# Design review of an antibody Fv against a DUF2171 domain-containing protein

The Fv covered a surface of the DUF2171 domain-containing protein where helices, strands and loops meet. Aspartates dotted this surface, with aromatic and neutral polar side chains between them.

Target sequence: MTQTSQIREHMEVKGSDGGHVGRVDHVLGNEIELAKMDIAGGFKHHLIPLSWVDHVDEHVHLNVSKDDAKAQWREKH

Starting design: VH: QVQLVQSGAEVKKPGASVKVSCKASGYDFTYSAIHWVRQAPGQGLEWMGRILLQTGDTKYAPRLQDRVTMTRDTSTSTVYMELSSLRSEDTAVYYCARTDPIHIPDYWGQGTTVTVSS VL: DVVMTQSPLSLPVTLGQPASISCKSSQSLQYSTGRYNLHWFQQRPGQSPRRLIYKASNRDSGVPDRFSGSGSGTDFTLKISRVEAEDVGVYYCMQYLTSPPTFGQGTRLEIK

In silico complex, binder last:
């Protein structure tokens, strides 16, 4: 079982290439909500699926690159 | 089961264009990317670019970016790779390959041979 | 672009003996502590490539356990503990730490 309890608010989310994707705001259901104050986020919350998580250490590391994550992430309504 | 089925072999003259299709099936496409990789005869693998199946977003290899175009049709789960201004050195087998959710290709199409000859 | 250099380029092996393929990158492939964005593919004669190992050491589903990957930084190795006839083909390493993704030149494994 993936340890989603290791994912904490303010943790940096990094792509598989090490690129900055955003910072964790909340984990809800099967998604991570990213903080809207992230410059890359353009003052909106974005959602990424937990299934993208490769591993968690002091950061959340994804299986997808920074660019692919930002190209596929969804805006919170 | 995951399948990527590509269009058939093409023979082209220098200066022409070719459009190769790749139909994906057997998995959830929401976060899928399709990569295109080519292999000239007796040579290694060269990454050409990738398209995100859901959004149509593209990224191309810098060497090819002025000649390659990738598109998709979400209704048929099909991607297309078009290479223009063909040269003899574009003779190769062209592969599509998917990623899901790992961005490293895991399933590959059968390949499409494109021959460019005068 | 990151240059990937494989050695040897040709590897004749006796059936049942081990094989080892080296891949060196022009820059570190580390994306996290102890984790590297280096991958291995197998291409059997007349077939499409198949992913064997991802992120240096993770064997893909359905890949026999005689295949293993190791290495760090810029130096990586694919090992086959006992070569079988079905292992004939060309093996490629690939990086996708930085765009564009790049492949090694390939190592042709043959039974002698």
């Amino acid at each position: 079982m993936t340890q989603t309890s290791q994912i904490r608010e303010h943790m940096e989310v990094k792509g598989s290439d090490g690129g900055h994707v955003g910072r964790v705001d909340h984990v809800l259901g099967n998604e991570i909500e990213l903080a809207k104050m992230d410059i890359a986020g353009g003052f909106k919350h974005h959602l990424i699926p937990l299934s993208w998580v490769d591993h968690v250490d002091e950061h959340v590391h994804l299986n997808v690159s920074k660019d692919d994550a930002k190209a596929q992430w969804r805006e919170k309504h | 089961q995951v399948q990527l089925v590509q269009s058939g072999a093409e023979v082209k003259k220098p200066g022409a264009s070719v459009k190769v299709s790749c139909k994906a099936s057997g998995y959830d496409f929401t976060y899928s990317a399709i990569h295109w990789v080519r292999q000239a005869p007796g040579q290694g693998l060269e990454w050409m670019g990738r398209i995100l199946l859901q959004t149509g977003d593209t990224k191309y290899a810098p060497r090819l970016q002025d000649r390659v175009t990738m598109t998709r049709d979400t209704s048929t789960s099909t991607v297309y790779m078009e290479l223009s201004s063909l040269r003899s050195e574009d003779t190769a087998v062209y592969y599509c390959a998917r990623t899901d959710p790992i961005h490293i290709p895991d399933y590959w199409g059968q390949g499409t041979t494109v021959t460019v000859s005068s | 672009d990151v240059v990937m250099t494989q050695s040897p380029l040709s590897l004749p092996v006796t059936l049942g003996q081990p094989a080892s393929i080296s891949c060196k990158s022009s820059q570190s492939l580390q994306y996290s502590t102890g984790r590297y964005n280096l991958h291995w593919f197998q291409q059997r004669p007349g077939q499409s490539p198949r992913r064997l190992i991802y992120k240096a050491s993770n064997r893909d589903s359905g890949v026999p356990d005689r295949f293993s990957g190791s290495g760090s930084g810029t130096d990586f190795t694919l090992k086959i503990s006992r070569v079988e006839a079905e292992d004939v083909g060309v093996y490629y390493c690939m990086q996708y730490l930085t765009s564009p993704p790049t492949f090694g030149q390939g190592t042709r494994l043959e039974i002698k």

All structures and outcomes here were computed, so they are plausible predictions that no experiment has checked. Numbering is sequential along each chain and follows no antibody scheme. Binder residues are marked VH or VL, and unmarked residues belong to the target.

At the start, VH lay over the helical side, where VH R50 and VH K59 formed salt bridges with D68 and D67, respectively, and VH Y31 rested against P49, W52 and Q72. VL covered the strand bearing D54 and H55 and the loop bearing S16 and D17. Each trial was compared with its parent, the best design up to that point.

## 1. VH R50H

Histidine replaced VH R50, the CDR-H2 arginine that formed a salt bridge with D68. The substitution was predicted to be severely damaging, and the variant could not be placed reliably on the target. Histidine is shorter and mostly uncharged at neutral pH, so it probably could not sustain the ion pair.

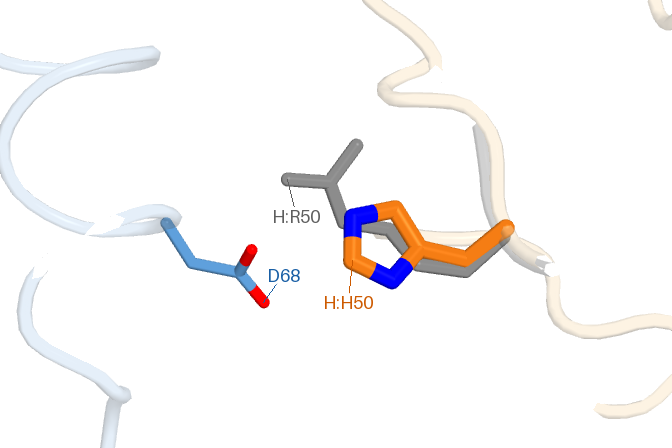
VH R50H is shown with the variant laid onto the parent's pose, the old side chain in gray, the new one in orange and target D68 in blue. Throughout, dashed lines are the polar contacts of just the one model drawn; the text follows the consensus of the predictions, so the two can differ.

## 2. VH H103G

In CDR-H3, VH H103 made a backbone-to-backbone hydrogen bond with N63 and leaned on V64. Glycine was predicted to be tolerated, with no net change, and was not adopted. It only grazed N63, but VH P101 gained a backbone hydrogen bond to that residue and VL K55 settled against D54, which may have offset the lost ring.

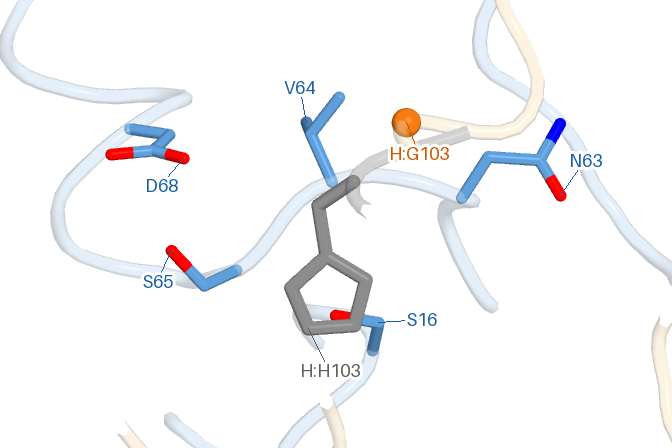
VH H103G is shown with target S16, N63, V64, S65 and D68.

## 3. VH I102T

The neighboring VH I102, which lay against N63 in a target loop, became threonine. The prediction was neutral, and the parent stayed. Threonine scarcely reached N63, while VH P101 gained a backbone hydrogen bond to it and VH H103 closed against it. The loop apparently traded contacts at little cost.

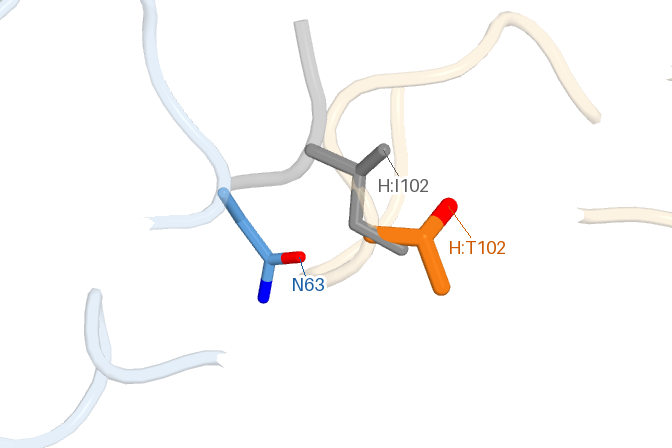
VH I102T is shown beside target N63.

## 4. VH Q54N

VH Q54 in CDR-H2 had no consistent contact with the target. Shortening it to asparagine was predicted to be tolerated without benefit, so glutamine remained. The asparagine found no steady partner either, which probably explains the lack of effect.

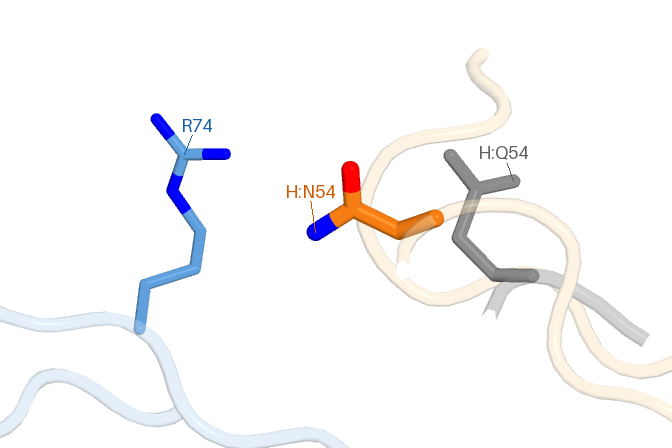
VH Q54N is shown with target R74.

## 5. VL R35T

Threonine replaced VL R35 in CDR-L1, which formed a salt bridge with D54 and both hydrogen-bonded to and lay against H55. This was predicted to be damaging and was dropped. No dependable pose emerged, but a short, neutral side chain would be unlikely to serve both strand residues as arginine had.

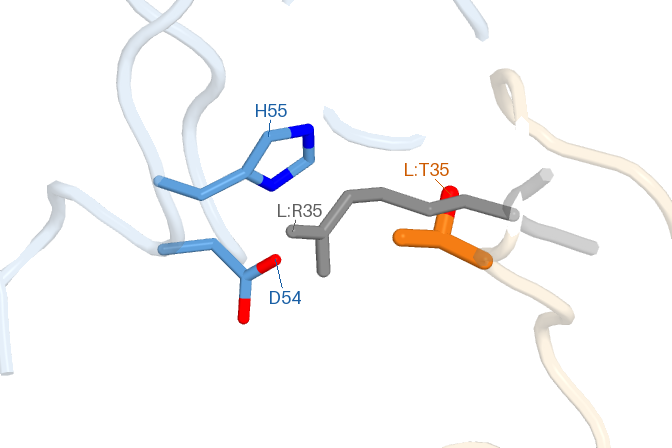
VL R35T is shown with target D54 and H55.

## 6. VH I102T + VL L97K

Threonine again replaced VH I102, which rested on N63, and lysine replaced VL L97, which rested on D17 from CDR-L3. The pair was predicted to be advantageous, and this design became the parent.

Both new side chains only brushed those partners. VH P101 and VH H103 engaged N63 as in trial 3, and VH L52 lost contact with A71. Because the threonine alone had been neutral, the gain probably came from the lysine, by itself or in combination. A positive charge should suit the surroundings of D17 better than leucine, although no salt bridge appeared.

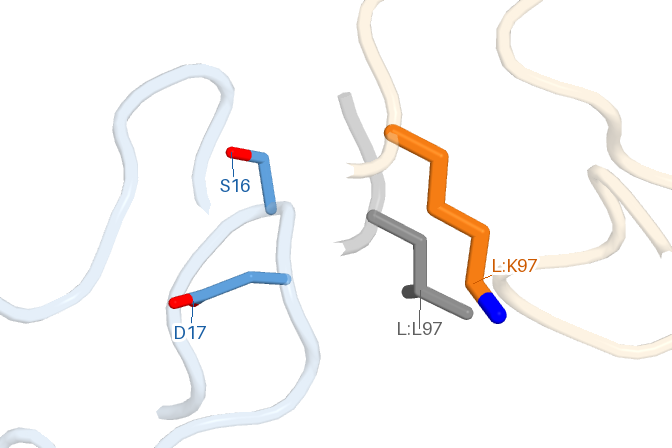
VL L97K is shown with target S16 and D17.

## 7. VH R50H

In the new parent, VH R50 still paired with D68, and histidine was tried again. Severe damage was predicted, so arginine stayed. The variant had no trustworthy pose, suggesting that the CDR-H3 and CDR-L3 substitutions had not eased the dependence on this salt bridge.

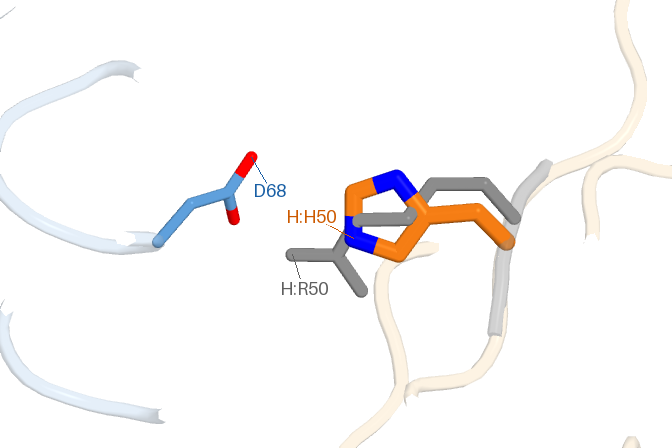
VH R50H is shown beside target D68.

## 8. VH R50L

Leucine was next to replace VH R50 opposite its salt-bridge partner, D68. It was predicted to be highly damaging and was rejected. The binding geometry was again uncertain. Leucine offers a carboxylate neither charge nor hydrogen bonds, so hydrophobic bulk was apparently a poor substitute.

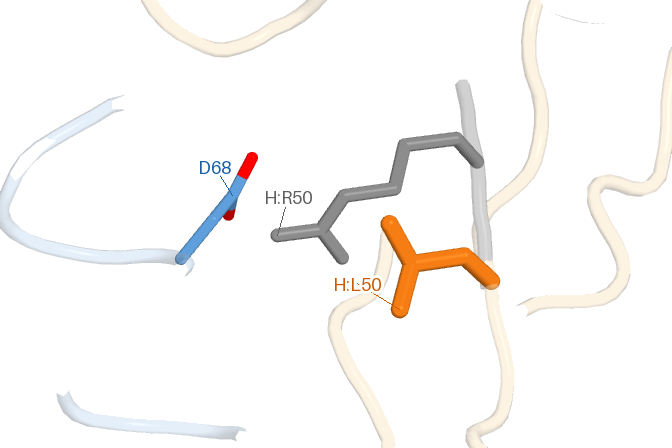
VH R50L is shown beside target D68.

## 9. VH Q54N

VH Q54, still without a steady target contact, was again shortened to asparagine. This time the substitution was predicted to be advantageous, and it was carried forward. VH N54 hydrogen-bonded to the helical residue Q72 and nestled against it, contacts that were absent in trial 4. The substitutions from trial 6 may have shifted the fit enough for the shorter amide to meet Q72.

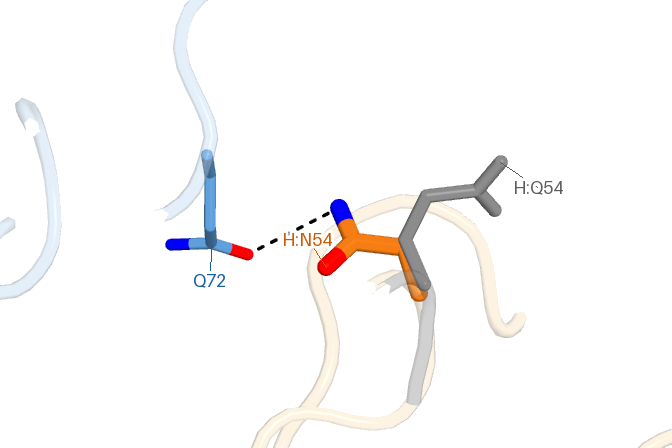
VH Q54N is shown beside target Q72.

## 10. VH R50H

With VH N54 in place, histidine once more replaced the arginine bridging to D68. The change was predicted to be severely damaging here too and was discarded. No reliable pose was found, and the added hold on Q72 seemingly could not replace the ion pair.

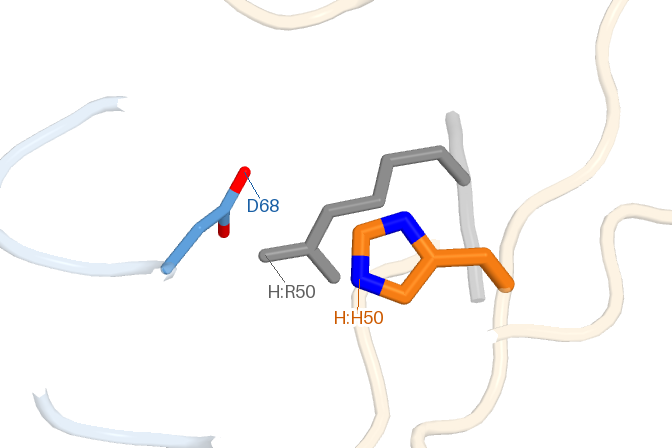
VH R50H is shown with target D68.

## 11. VH H103G

VH H103, now lying against N63 and V64, was changed to glycine. Though neutral in trial 2, this was predicted to be damaging, and histidine was kept. Glycine made only marginal contact with N63, and VH N54 lost its hydrogen bond to Q72. A more flexible CDR-H3 may have disturbed that bond, which the starting design never had to lose.

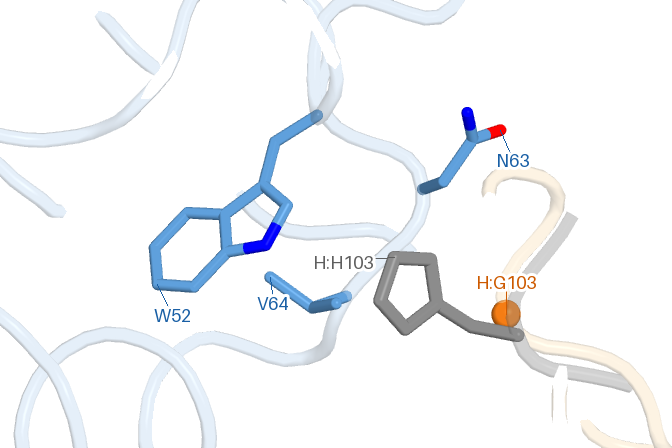
VH H103G is shown with target W52, N63 and V64.

## 12. VH N54Q + VH T102V

VH N54, which hydrogen-bonded to and rested on Q72, reverted to glutamine, while VH T102, only just touching N63, became valine. Together they were predicted to be damaging, and the parent stood. Valine made closer contact with N63, but glutamine had no steady hold on Q72. Trial 9 suggests that the reversion could explain the loss, though valine was never tested alone.

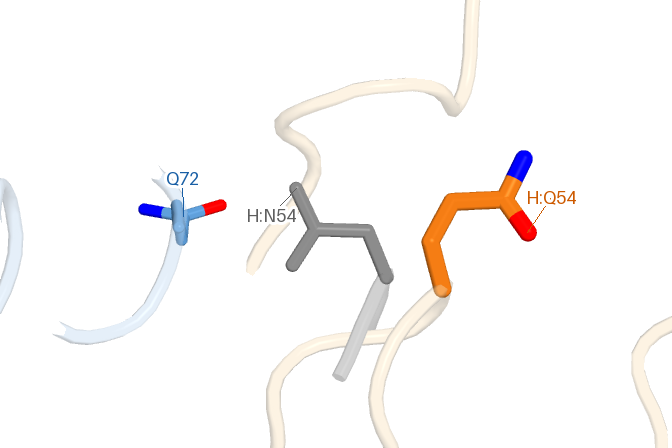
VH N54Q is shown beside target Q72.

## 13. VL N37Q

VL N37 in CDR-L1 hydrogen-bonded to the backbone of S16. Lengthening it to glutamine was predicted to be advantageous, giving a new parent. The bond to S16 persisted, and VL S32 came to rest against H61. The extra methylene may have let the loop settle toward H61 while the amide kept its partner.

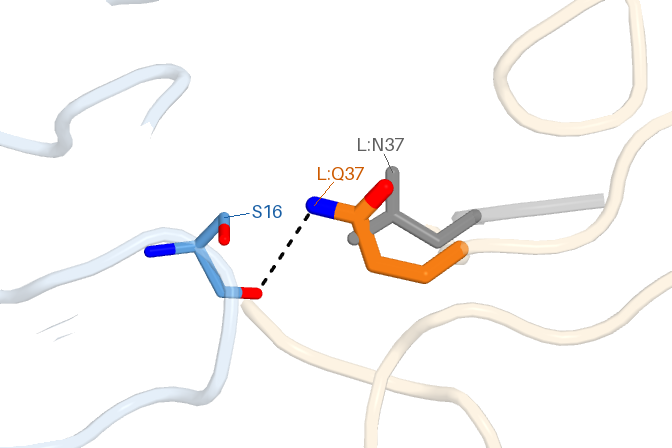
VL N37Q is shown beside target S16.

## 14. VL Y31W

Tryptophan replaced VL Y31, a CDR-L1 residue that hydrogen-bonded to D54 and lay against H55. Predicted to be advantageous, the substitution was retained. The indole spread across S16, D54, H55, H61 and L62. The tyrosine's hydrogen bond disappeared, as did the one from VL S32 to D57, so broader contact across the strands and adjoining loop probably outweighed those polar losses.

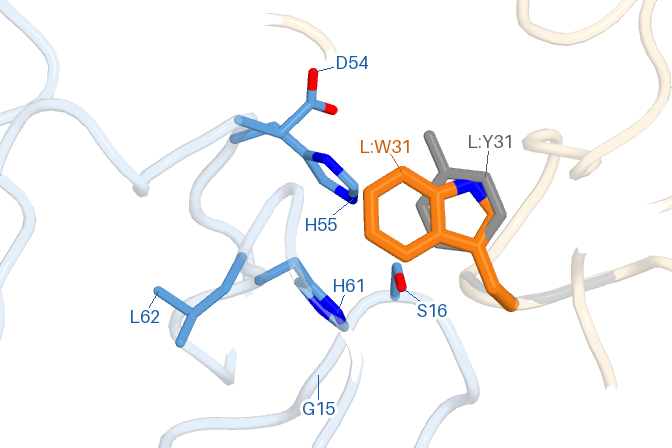
VL Y31W is shown with target G15, S16, D54, H55, H61 and L62.

## 15. VL W31S

VL W31, covering the patch formed by S16, D54, H55, H61 and L62, became serine. This was predicted to be very damaging, and tryptophan stayed. The variant lacked a well-defined pose. Serine can form hydrogen bonds but was presumably much too small to cover this surface.

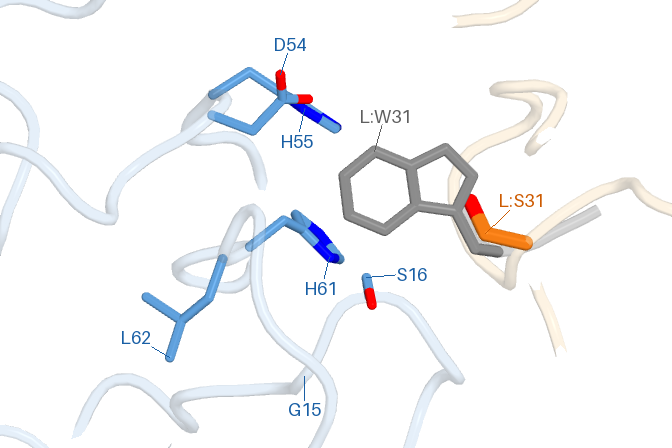
VL W31S is shown with target G15, S16, D54, H55, H61 and L62.

## 16. VH H103I + VL W31L

Aliphatic side chains replaced both VH H103, which lay against N63 and V64, and VL W31, which covered the patch around H55 and H61. The combination was predicted to be severely damaging and was not kept. Its placement was too uncertain to assign contacts. Earlier trials suggested that both rings were useful, but neither substitution was tried alone, so the loss could not be apportioned.

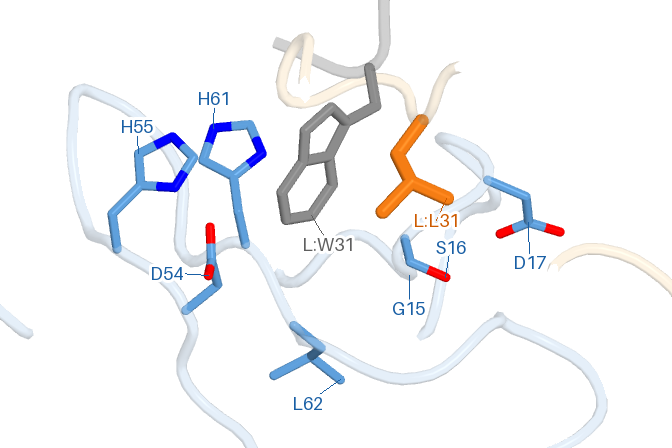
VL W31L is shown with target G15, S16, D17, D54, H55, H61 and L62.

## 17. VH L52N

VH L52 in CDR-H2, which sat against Q72, became asparagine. The predicted damage was large, and leucine was retained. Asparagine only skimmed A71 and Q72, VH N54 lost its hydrogen bond and close contact with Q72, and VH T55 no longer lay against that residue. The nonpolar leucine probably helped seat this whole stretch of loop on the helix.

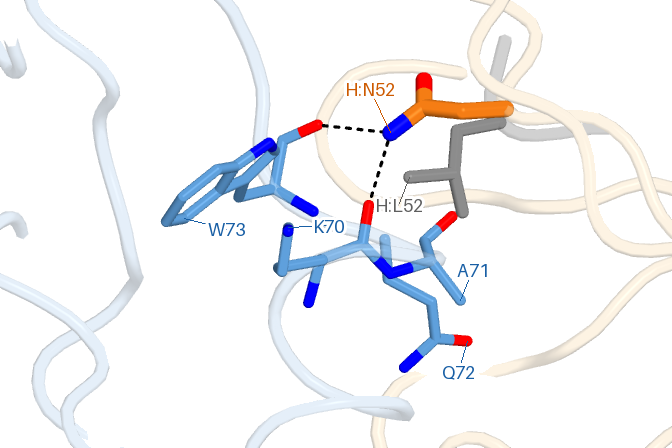
VH L52N is shown with the parent laid onto the new pose, alongside target K70, A71, Q72 and W73.

## The best design and what the target favored

The best design arose in trial 14 and carried VH Q54N + VH I102T + VL Y31W + VL N37Q + VL L97K. It was predicted to be far better than the start, and its interface was modeled with confidence.

Final design: VH: QVQLVQSGAEVKKPGASVKVSCKASGYDFTYSAIHWVRQAPGQGLEWMGRILLNTGDTKYAPRLQDRVTMTRDTSTSTVYMELSSLRSEDTAVYYCARTDPTHIPDYWGQGTTVTVSS VL: DVVMTQSPLSLPVTLGQPASISCKSSQSLQWSTGRYQLHWFQQRPGQSPRRLIYKASNRDSGVPDRFSGSGSGTDFTLKISRVEAEDVGVYYCMQYKTSPPTFGQGTRLEIK

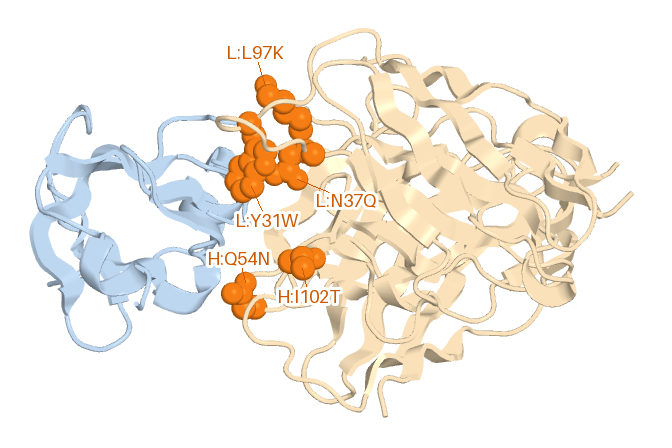
The final complex is shown with the target in pale blue, the binder in pale orange and the side chains that differ from the start as orange spheres.

The predictions favored long, positively charged side chains opposite the target's aspartates. The evidence was strongest for VH R50 at D68, followed by VL R35 at D54. VH K59 and VL K55 also kept salt bridges, with D67 and D54 respectively, but were never varied. VL K97 near D17 probably helped, at least alongside VH T102.

Around these charges, the predictions favored a broad aromatic ring at VL 31 and a glutamine at VL 37 reaching the S16 backbone. Against Q72, they favored a nonpolar leucine at VH 52 and a short amide at VH 54, while histidine at VH 103 suited N63 and V64. The preferences at VH 54 and VH 103 appeared only in later parents, so a neutral substitution can merit retesting after other changes.

The predictions argued against replacing the salt-bridging arginines with shorter, neutral residues, giving up the aromatic ring at VL 31, putting a polar amide at VH 52, or using glycine at VH 103 once VH N54 had engaged Q72.